# A nanobody against a peptidase A2 domain

The surface covered by this nanobody combined a short helix, neighbouring strands and loops of a peptidase A2 domain-containing protein from Anaerolineales. All structures and binding changes described here were computed predictions, not experimental observations.

Target sequence: MIPYDTQFDPPAIVLPVTIGGVVHRRPRIELSALIDTGADITAVPELLVERLKLYPVGRLQLEDANAVKTVVFTYEANMAMAKEPVKKMEVIVTPYPFAILGRDWLSDYYLLLDGPGRQFQLSTSVTS

Starting nanobody: QVQLVESVGGLVQPGDSLRLSCAASGPNFDYLIIAWFRQVPGKEREFVSHILPFGAIKYADSVEGRFTISRDSAKRTVYLQMNTLAPEDTAAYYCAATLLLFYSSGSPETYDSWGQGTLVTVSS

Modelled complex:
């Protein structure tokens, strides 16, 4: 079980993710990543496009809470949680300084939220 | 590139309060992580506090309960309210900013922009 990150108010479901480019595999950086079951697609901080030399690989249309639609580029990035294999991801960017792990990431995992304990678990298998 | 300017510090007595401000110019204020560090001569810079976008906040254990960080987006300024000051709080105080939340945050090397620093002296 991982404790909620108390840097956030309210405390949030955050874990480390290492992010690097696909074409240029160095450098790699380890950022805080917010788990967001409301997000369709994983996002990385916009600054990483330049710092990691990420290349655009596609486009998609986003709709915000006010139904405003925009077209954004998608990028390929190599992403990994600690002690797990690297996943090549197609991501969008966010102005936020942390990564957002969306349902594209989460679909491979079981997410257990212990709200009263302010802790969570993200695992590849269900255990009791 | 973000430019940061701290307010003037001061000389105060133990138990006094002092408020520092850090005015930011440049793009992306609302998405900046802004932090305060402090440094006593001969020692490394010590993390004091940071504020994330949307108001997420962290304090060093040594100041929690006495210091309060806040953000005013309209004025593009971050404040550090320092209450119950003690001689151990004497230091040069720096504001710093970055657009990346590194998992191992709290280290000075994770910040891209720095103010010039301002001296706070608490009489012993």
């Amino acid at each position: 079980m991982i404790p909620y990150d108390t840097q956030f108010d309210p405390p949030a479901i955050v874990l480390p993710v290492t992010i690097g480019g696909v074409v240029h595999r160095r450098p790699r950086i380890e950022l805080s990543a917010l788990i967001d079951t409301g997000a369709d697609i994983t996002a990385v901080p916009e600054l990483l496009v330049e710092r990691l030399k990420l290349y655009p690989v596609g486009r998609l249309q986003l709709e915000d809470a006010n139904a405003v639609k925009t077209v954004v580029f998608t990028y390929e990035a190599n992403m990994a949680m600690a002690k797990e294999p690297v996943k090549k991801m197609e991501v969008i960017v966010t102005p936020y300084p942390f990564a957002i792990l969306g349902r594209d990431w989460l679909s491979d995992y079981y997410l257990l939220l212990d709200g009263p304990g302010r802790q969570f678990q993200l695992s590849t298998s269900v255990t009791s | 590139q973000v430019q940061l300017v701290e307010s003037v510090g001061g000389l105060v007595q133990p138990g006094d309060s002092l408020r520092l401000s850090c005015a930011a110019s440049g793009p992306n204020f609302d998405y900046l992580i802004i932090a305060w560090f402090r440094q006593v001569p001969g020692k490394e810079r010590e993390f004091v506090s940071h504020i994330l976008p949307f108001g997420a906040i962290k304090y060093a254990d040594s100041v929690e309960g006495r210091f309060t960080i806040s953000r005013d987006s309209a004025k593009r300024t971050v404040y550090l309210q320092m209450n119950t000051l003690a001689p151990e709080d004497t230091a040069a105080y720096y504001c710093a900013a970055t657009l990346l939340l590194f998992y191992s945050s709290g280290s000075p090397e994770t910040y891209d922009s720095w103010g010039q620093g301002t001296l706070v002296t608490v009489s012993s």

Numbering is sequential along each chain, not by an antibody scheme. Initially, the binder's CDR3 lay across target strand residues I29 to S32 and helix residues L47, L48 and R51. CDR2 reached target loop residues Q7 and F8, and CDR1 met P95 to P97. Each trial introduced substitutions into the reference, the best binder up to that point.

## CDR3 at the helix and strands

With L99P+F102Y in place, the binder was predicted to outperform the starting design. P99 settled against target L47, which the leucine had only grazed. Y102 kept the phenylalanine's contacts with target I29 and L31, while its hydroxyl allowed a hydrogen bond to R51. Either substitution could have helped, and both entered the reference.

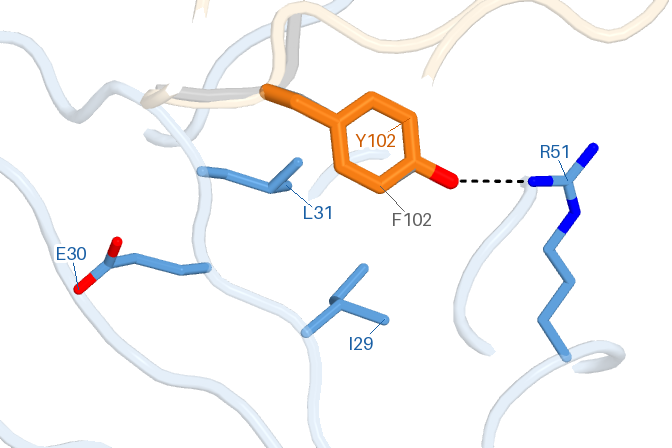
F102Y near target I29, L31 and R51, with the old side chain gray, the new one orange and target residues blue. Here and below, any dashes link polar atoms that lie close in one sampled model; the description keeps to bonds found in a majority of the models.

Predicted engagement of the target by the I33H+L101D variant waned sharply, and no reliable complex emerged. Binder I33 had rested on target P97, while L101 lay against S32, P97 and F98. Burying a charged aspartate there was plausibly costly, though the histidine may have contributed.

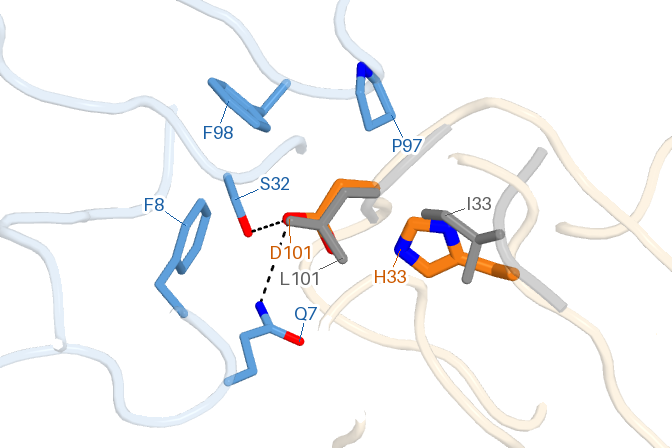
L101D and I33H with target F8, S32, P97 and F98.

When L100I+Y103F was introduced, modelled binding weakened. I100 retained target L31, L48 and R51 but lost P45 and L47, perhaps because branching near the backbone fitted this hydrophobic patch less well. F103 kept its backbone hydrogen bond to target E30 but exchanged contact with L15 for L31.

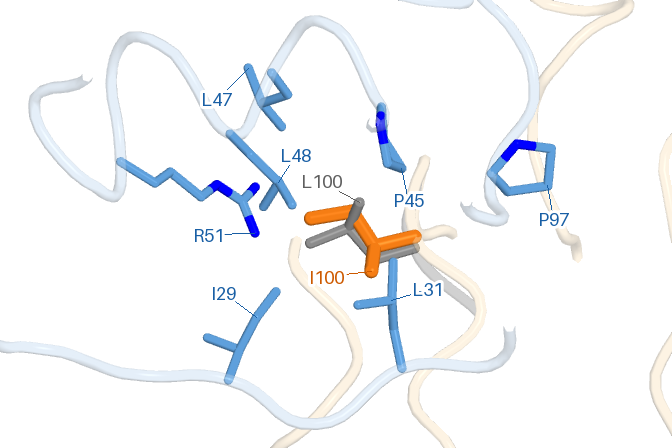
L100I with target L31, P45, L47, L48 and R51.

Carrying Y103L+D112E, the binder roughly matched the reference in predicted binding. E112 preserved the salt bridge to target R51. L103 still touched target P16 and E30 but lost L15 and the backbone bond, while binder S105 gained a hydrogen bond to target Q7. Gains and losses may have balanced, and neither substitution was kept.

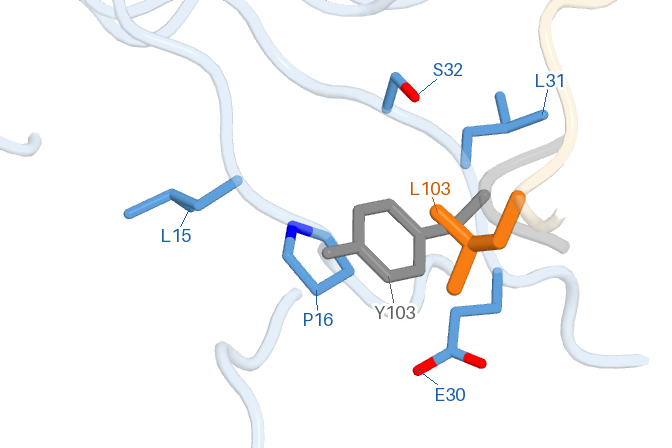
Y103L with target L15, P16, E30 and L31.

## The CDR2 edge and the CDR3 core

Computed engagement by the K58Y+Y102R variant fell steeply, leaving its placement uncertain. Binder K58 had only brushed target Q7, whereas Y102 had covered I29 and L31 and hydrogen-bonded to R51. Arginine probably suited that site poorly, removing a ring and bringing positive charge near target R51.

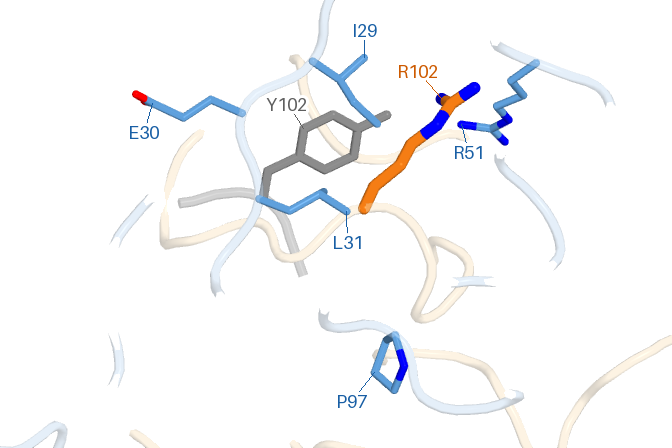
Y102R with target I29, L31 and R51.

Once A56G+I57T was introduced, predicted binding improved. G56 made only light contact where alanine had pressed against target F8, and T57 maintained the backbone hydrogen bond to Q7. Binder L52 gained contact with target Q7, so the smaller residues may have let CDR2 settle differently. Both were carried forward.

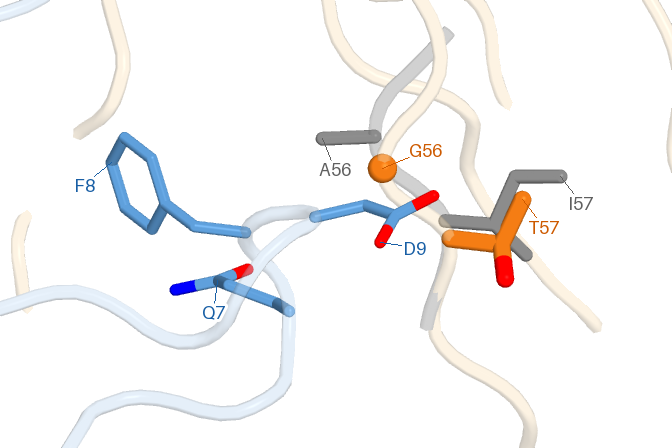
A56G and I57T with target Q7, F8 and D9.

With I33P+Y103P, the binder was predicted to fall far short of the reference and had no dependable docking position. Binder I33 had contacted target P97, and Y103 had formed a backbone bond with E30. Proline lacks an amide hydrogen and restricts the backbone, so it could have disrupted either site.

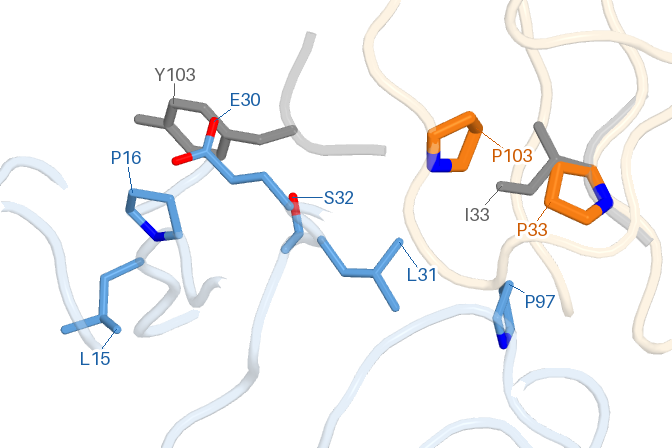
Y103P and I33P with target P16, E30 and P97.

Modelled engagement by the P99V+L101Q variant dropped heavily, with no trustworthy arrangement to inspect. The substitutions removed the proline beside target L47 and the leucine among F8, S32, P97 and F98. As with aspartate earlier, a polar replacement at binder position 101 may have been a poor match for those rings.

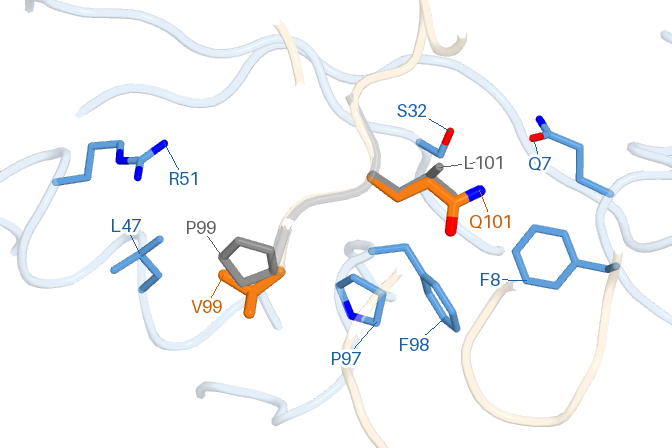
L101Q and P99V with target F8, L47, P97 and F98.

When T57Y+Y102K was introduced, predicted binding became much weaker and the complex could not be placed reliably. Binder T57 had held target Q7 through its backbone, while Y102 had contacted L31 and R51. Lysine echoed the arginine result, suggesting repulsion from target R51, although neither was tested alone.

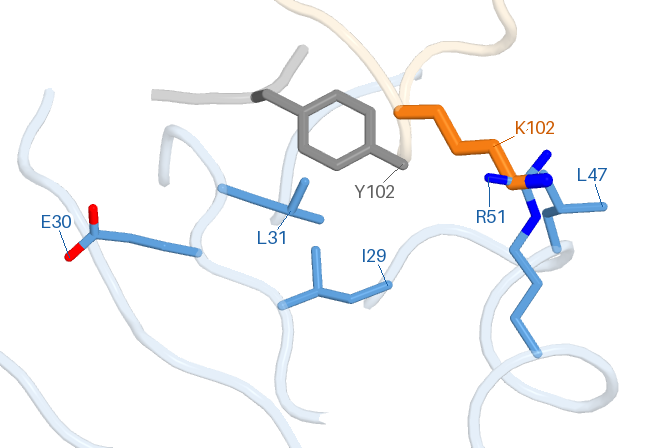
Y102K with target I29, L31 and R51.

## Around the target's loops

With Y31L+G56K in place, the binder underperformed the reference in the predictions. Binder L31 scarcely reached target P95, whereas tyrosine had covered P95 and Y96. K56 spread along target T6 to D9, but binder L52 lost target F8 and binder T57 lost its bond to Q7. The long lysine may have displaced CDR2.

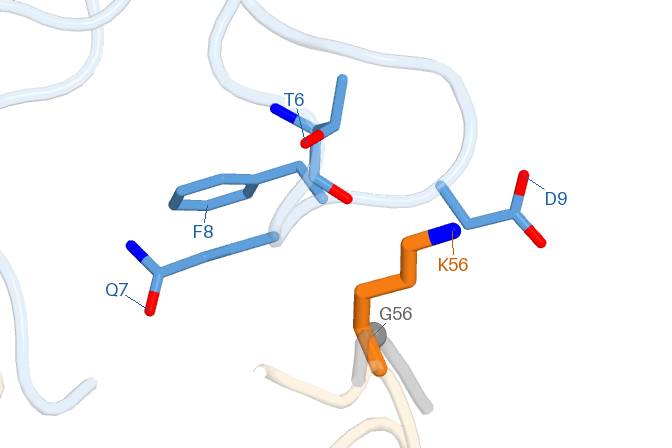
G56K with target T6, Q7, F8 and D9.

Predicted engagement by the L52Q+F54G variant waned. Q52 stayed against target F8 and hydrogen-bonded to the Q7 backbone, but binder T57's bond disappeared. Glycine gave up the aromatic contact with target Y96, a loss the new hydrogen bond apparently could not offset.

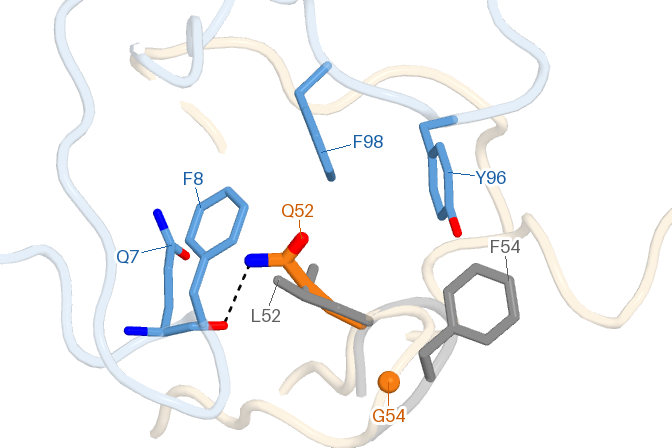
L52Q and F54G with target Q7, F8 and Y96.

After F54L+Y103D was introduced, computed binding weakened. L54 still touched target Y96. D103 remained beside target P16 and E30 but lost the backbone bond and placed a negative charge near that glutamate, a likely source of repulsion. Binder T57 also lost its bond to target Q7.

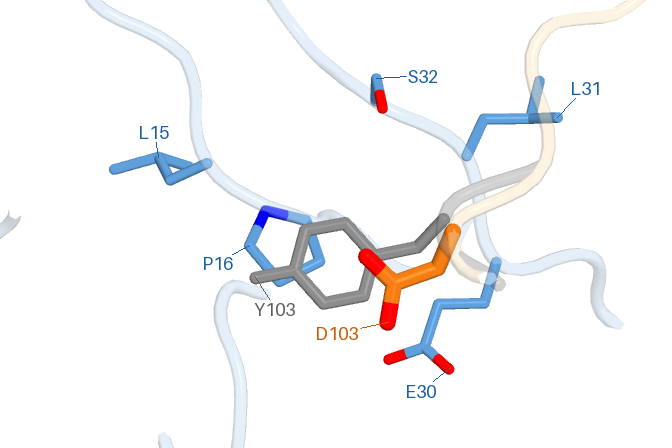
Y103D with target P16, E30 and S32.

Bearing L52Y+P99M, the binder was predicted to trail the reference by a wide margin, without a credible bound arrangement. Binder L52 had fitted against target Q7 and F8, and P99 against L47. Tyrosine might have crowded the former site, or losing proline might have loosened CDR3.

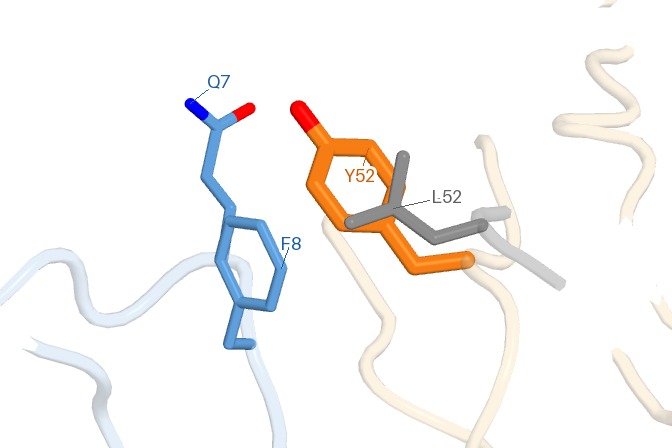
L52Y with target Q7 and F8.

Modelled engagement by the L52F+Y103M variant declined. F52 retained target Q7 and F8, while M103 touched P16 and S32 but lost E30. Binder H50 and T57 lost hydrogen bonds to target Q7, and binder Y102 lost its bond to R51. A new bond from binder S105 to target Q7 seemingly did not compensate.

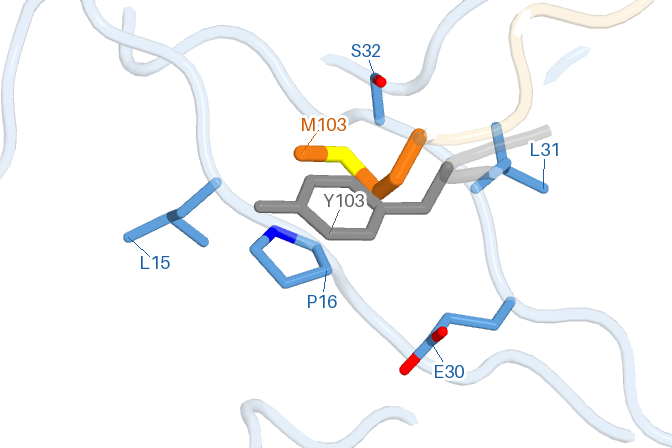
Y103M with target P16, E30 and S32.

## CDR3 near target Q7

When Y31A+L101Y was introduced, predicted binding stayed about the same. Y101 preserved the leucine's contacts and backbone bonds, adding hydrogen bonds to target D5 and Q7. A ring could thus fit here, combining hydrophobic bulk with a polar tip. However, A31 had no lasting contact, and binder I33, L52 and T57 lost interactions. The reference was unchanged.

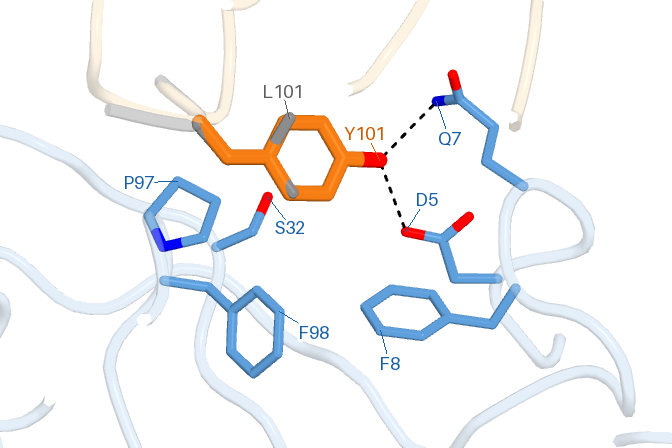
L101Y with target D5, Q7, F8, P97 and F98.

With S105P+T110N in place, the binder was predicted to outperform the reference, and both substitutions were kept. Binder S105 had only skimmed target Q7, and neither new residue touched the target consistently. Binder Y31 and L52 even lost contacts, so the contacts did not explain the gain. Proline may have stiffened CDR3.

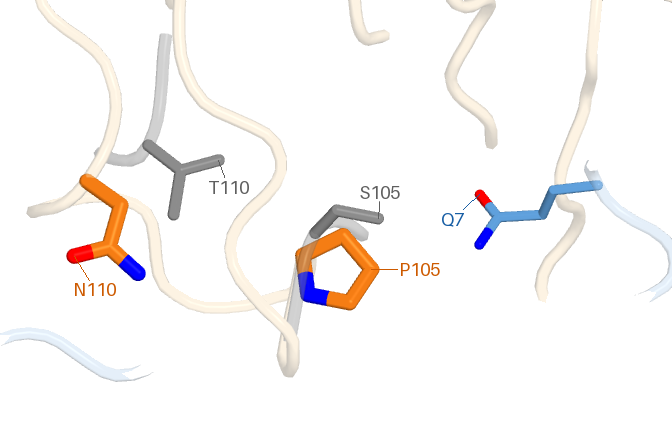
S105P and T110N with target Q7.

## What this target wants from a binder

The best design combined A56G+I57T+L99P+F102Y+S105P+T110N. It was predicted to bind far better than the starting nanobody, with a confidently modelled interface.

Final nanobody: QVQLVESVGGLVQPGDSLRLSCAASGPNFDYLIIAWFRQVPGKEREFVSHILPFGGTKYADSVEGRFTISRDSAKRTVYLQMNTLAPEDTAAYYCAATPLLYYSPGSPENYDSWGQGTLVTVSS

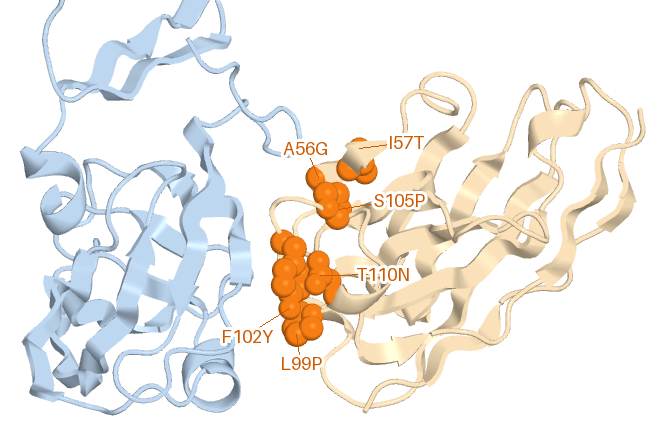
The final complex, with the target pale blue, the binder pale orange and side chains differing from the start as orange spheres.

Because substitutions came in pairs, individual preferences remained inferences. The predictions favored a largely hydrophobic CDR3: P99 against target L47, L100 across L31, P45, L47 and L48, and leucine or possibly tyrosine at 101 among F8, P97 and F98. They favored an aromatic at 102 over target I29 and L31, and tyrosine at 103 beside L15 and P16, though leucine seemed tolerable there. Backbone bonds tied binder 101 to target S32 and P97, and binder 103 to E30. An acidic residue at 112 paired with target R51.

Outside CDR3, the final model placed binder I33 on target P97, the F54 ring on F8 and F98, and H50 and K58 at Q7. The predictions favored small residues at 56 and 57, and the P105 and N110 pair outside the contact area. They argued against aspartate or glutamine at 101, positive charge at 102, aspartate or proline at 103, larger rings at 52, and giving up P99 or I33.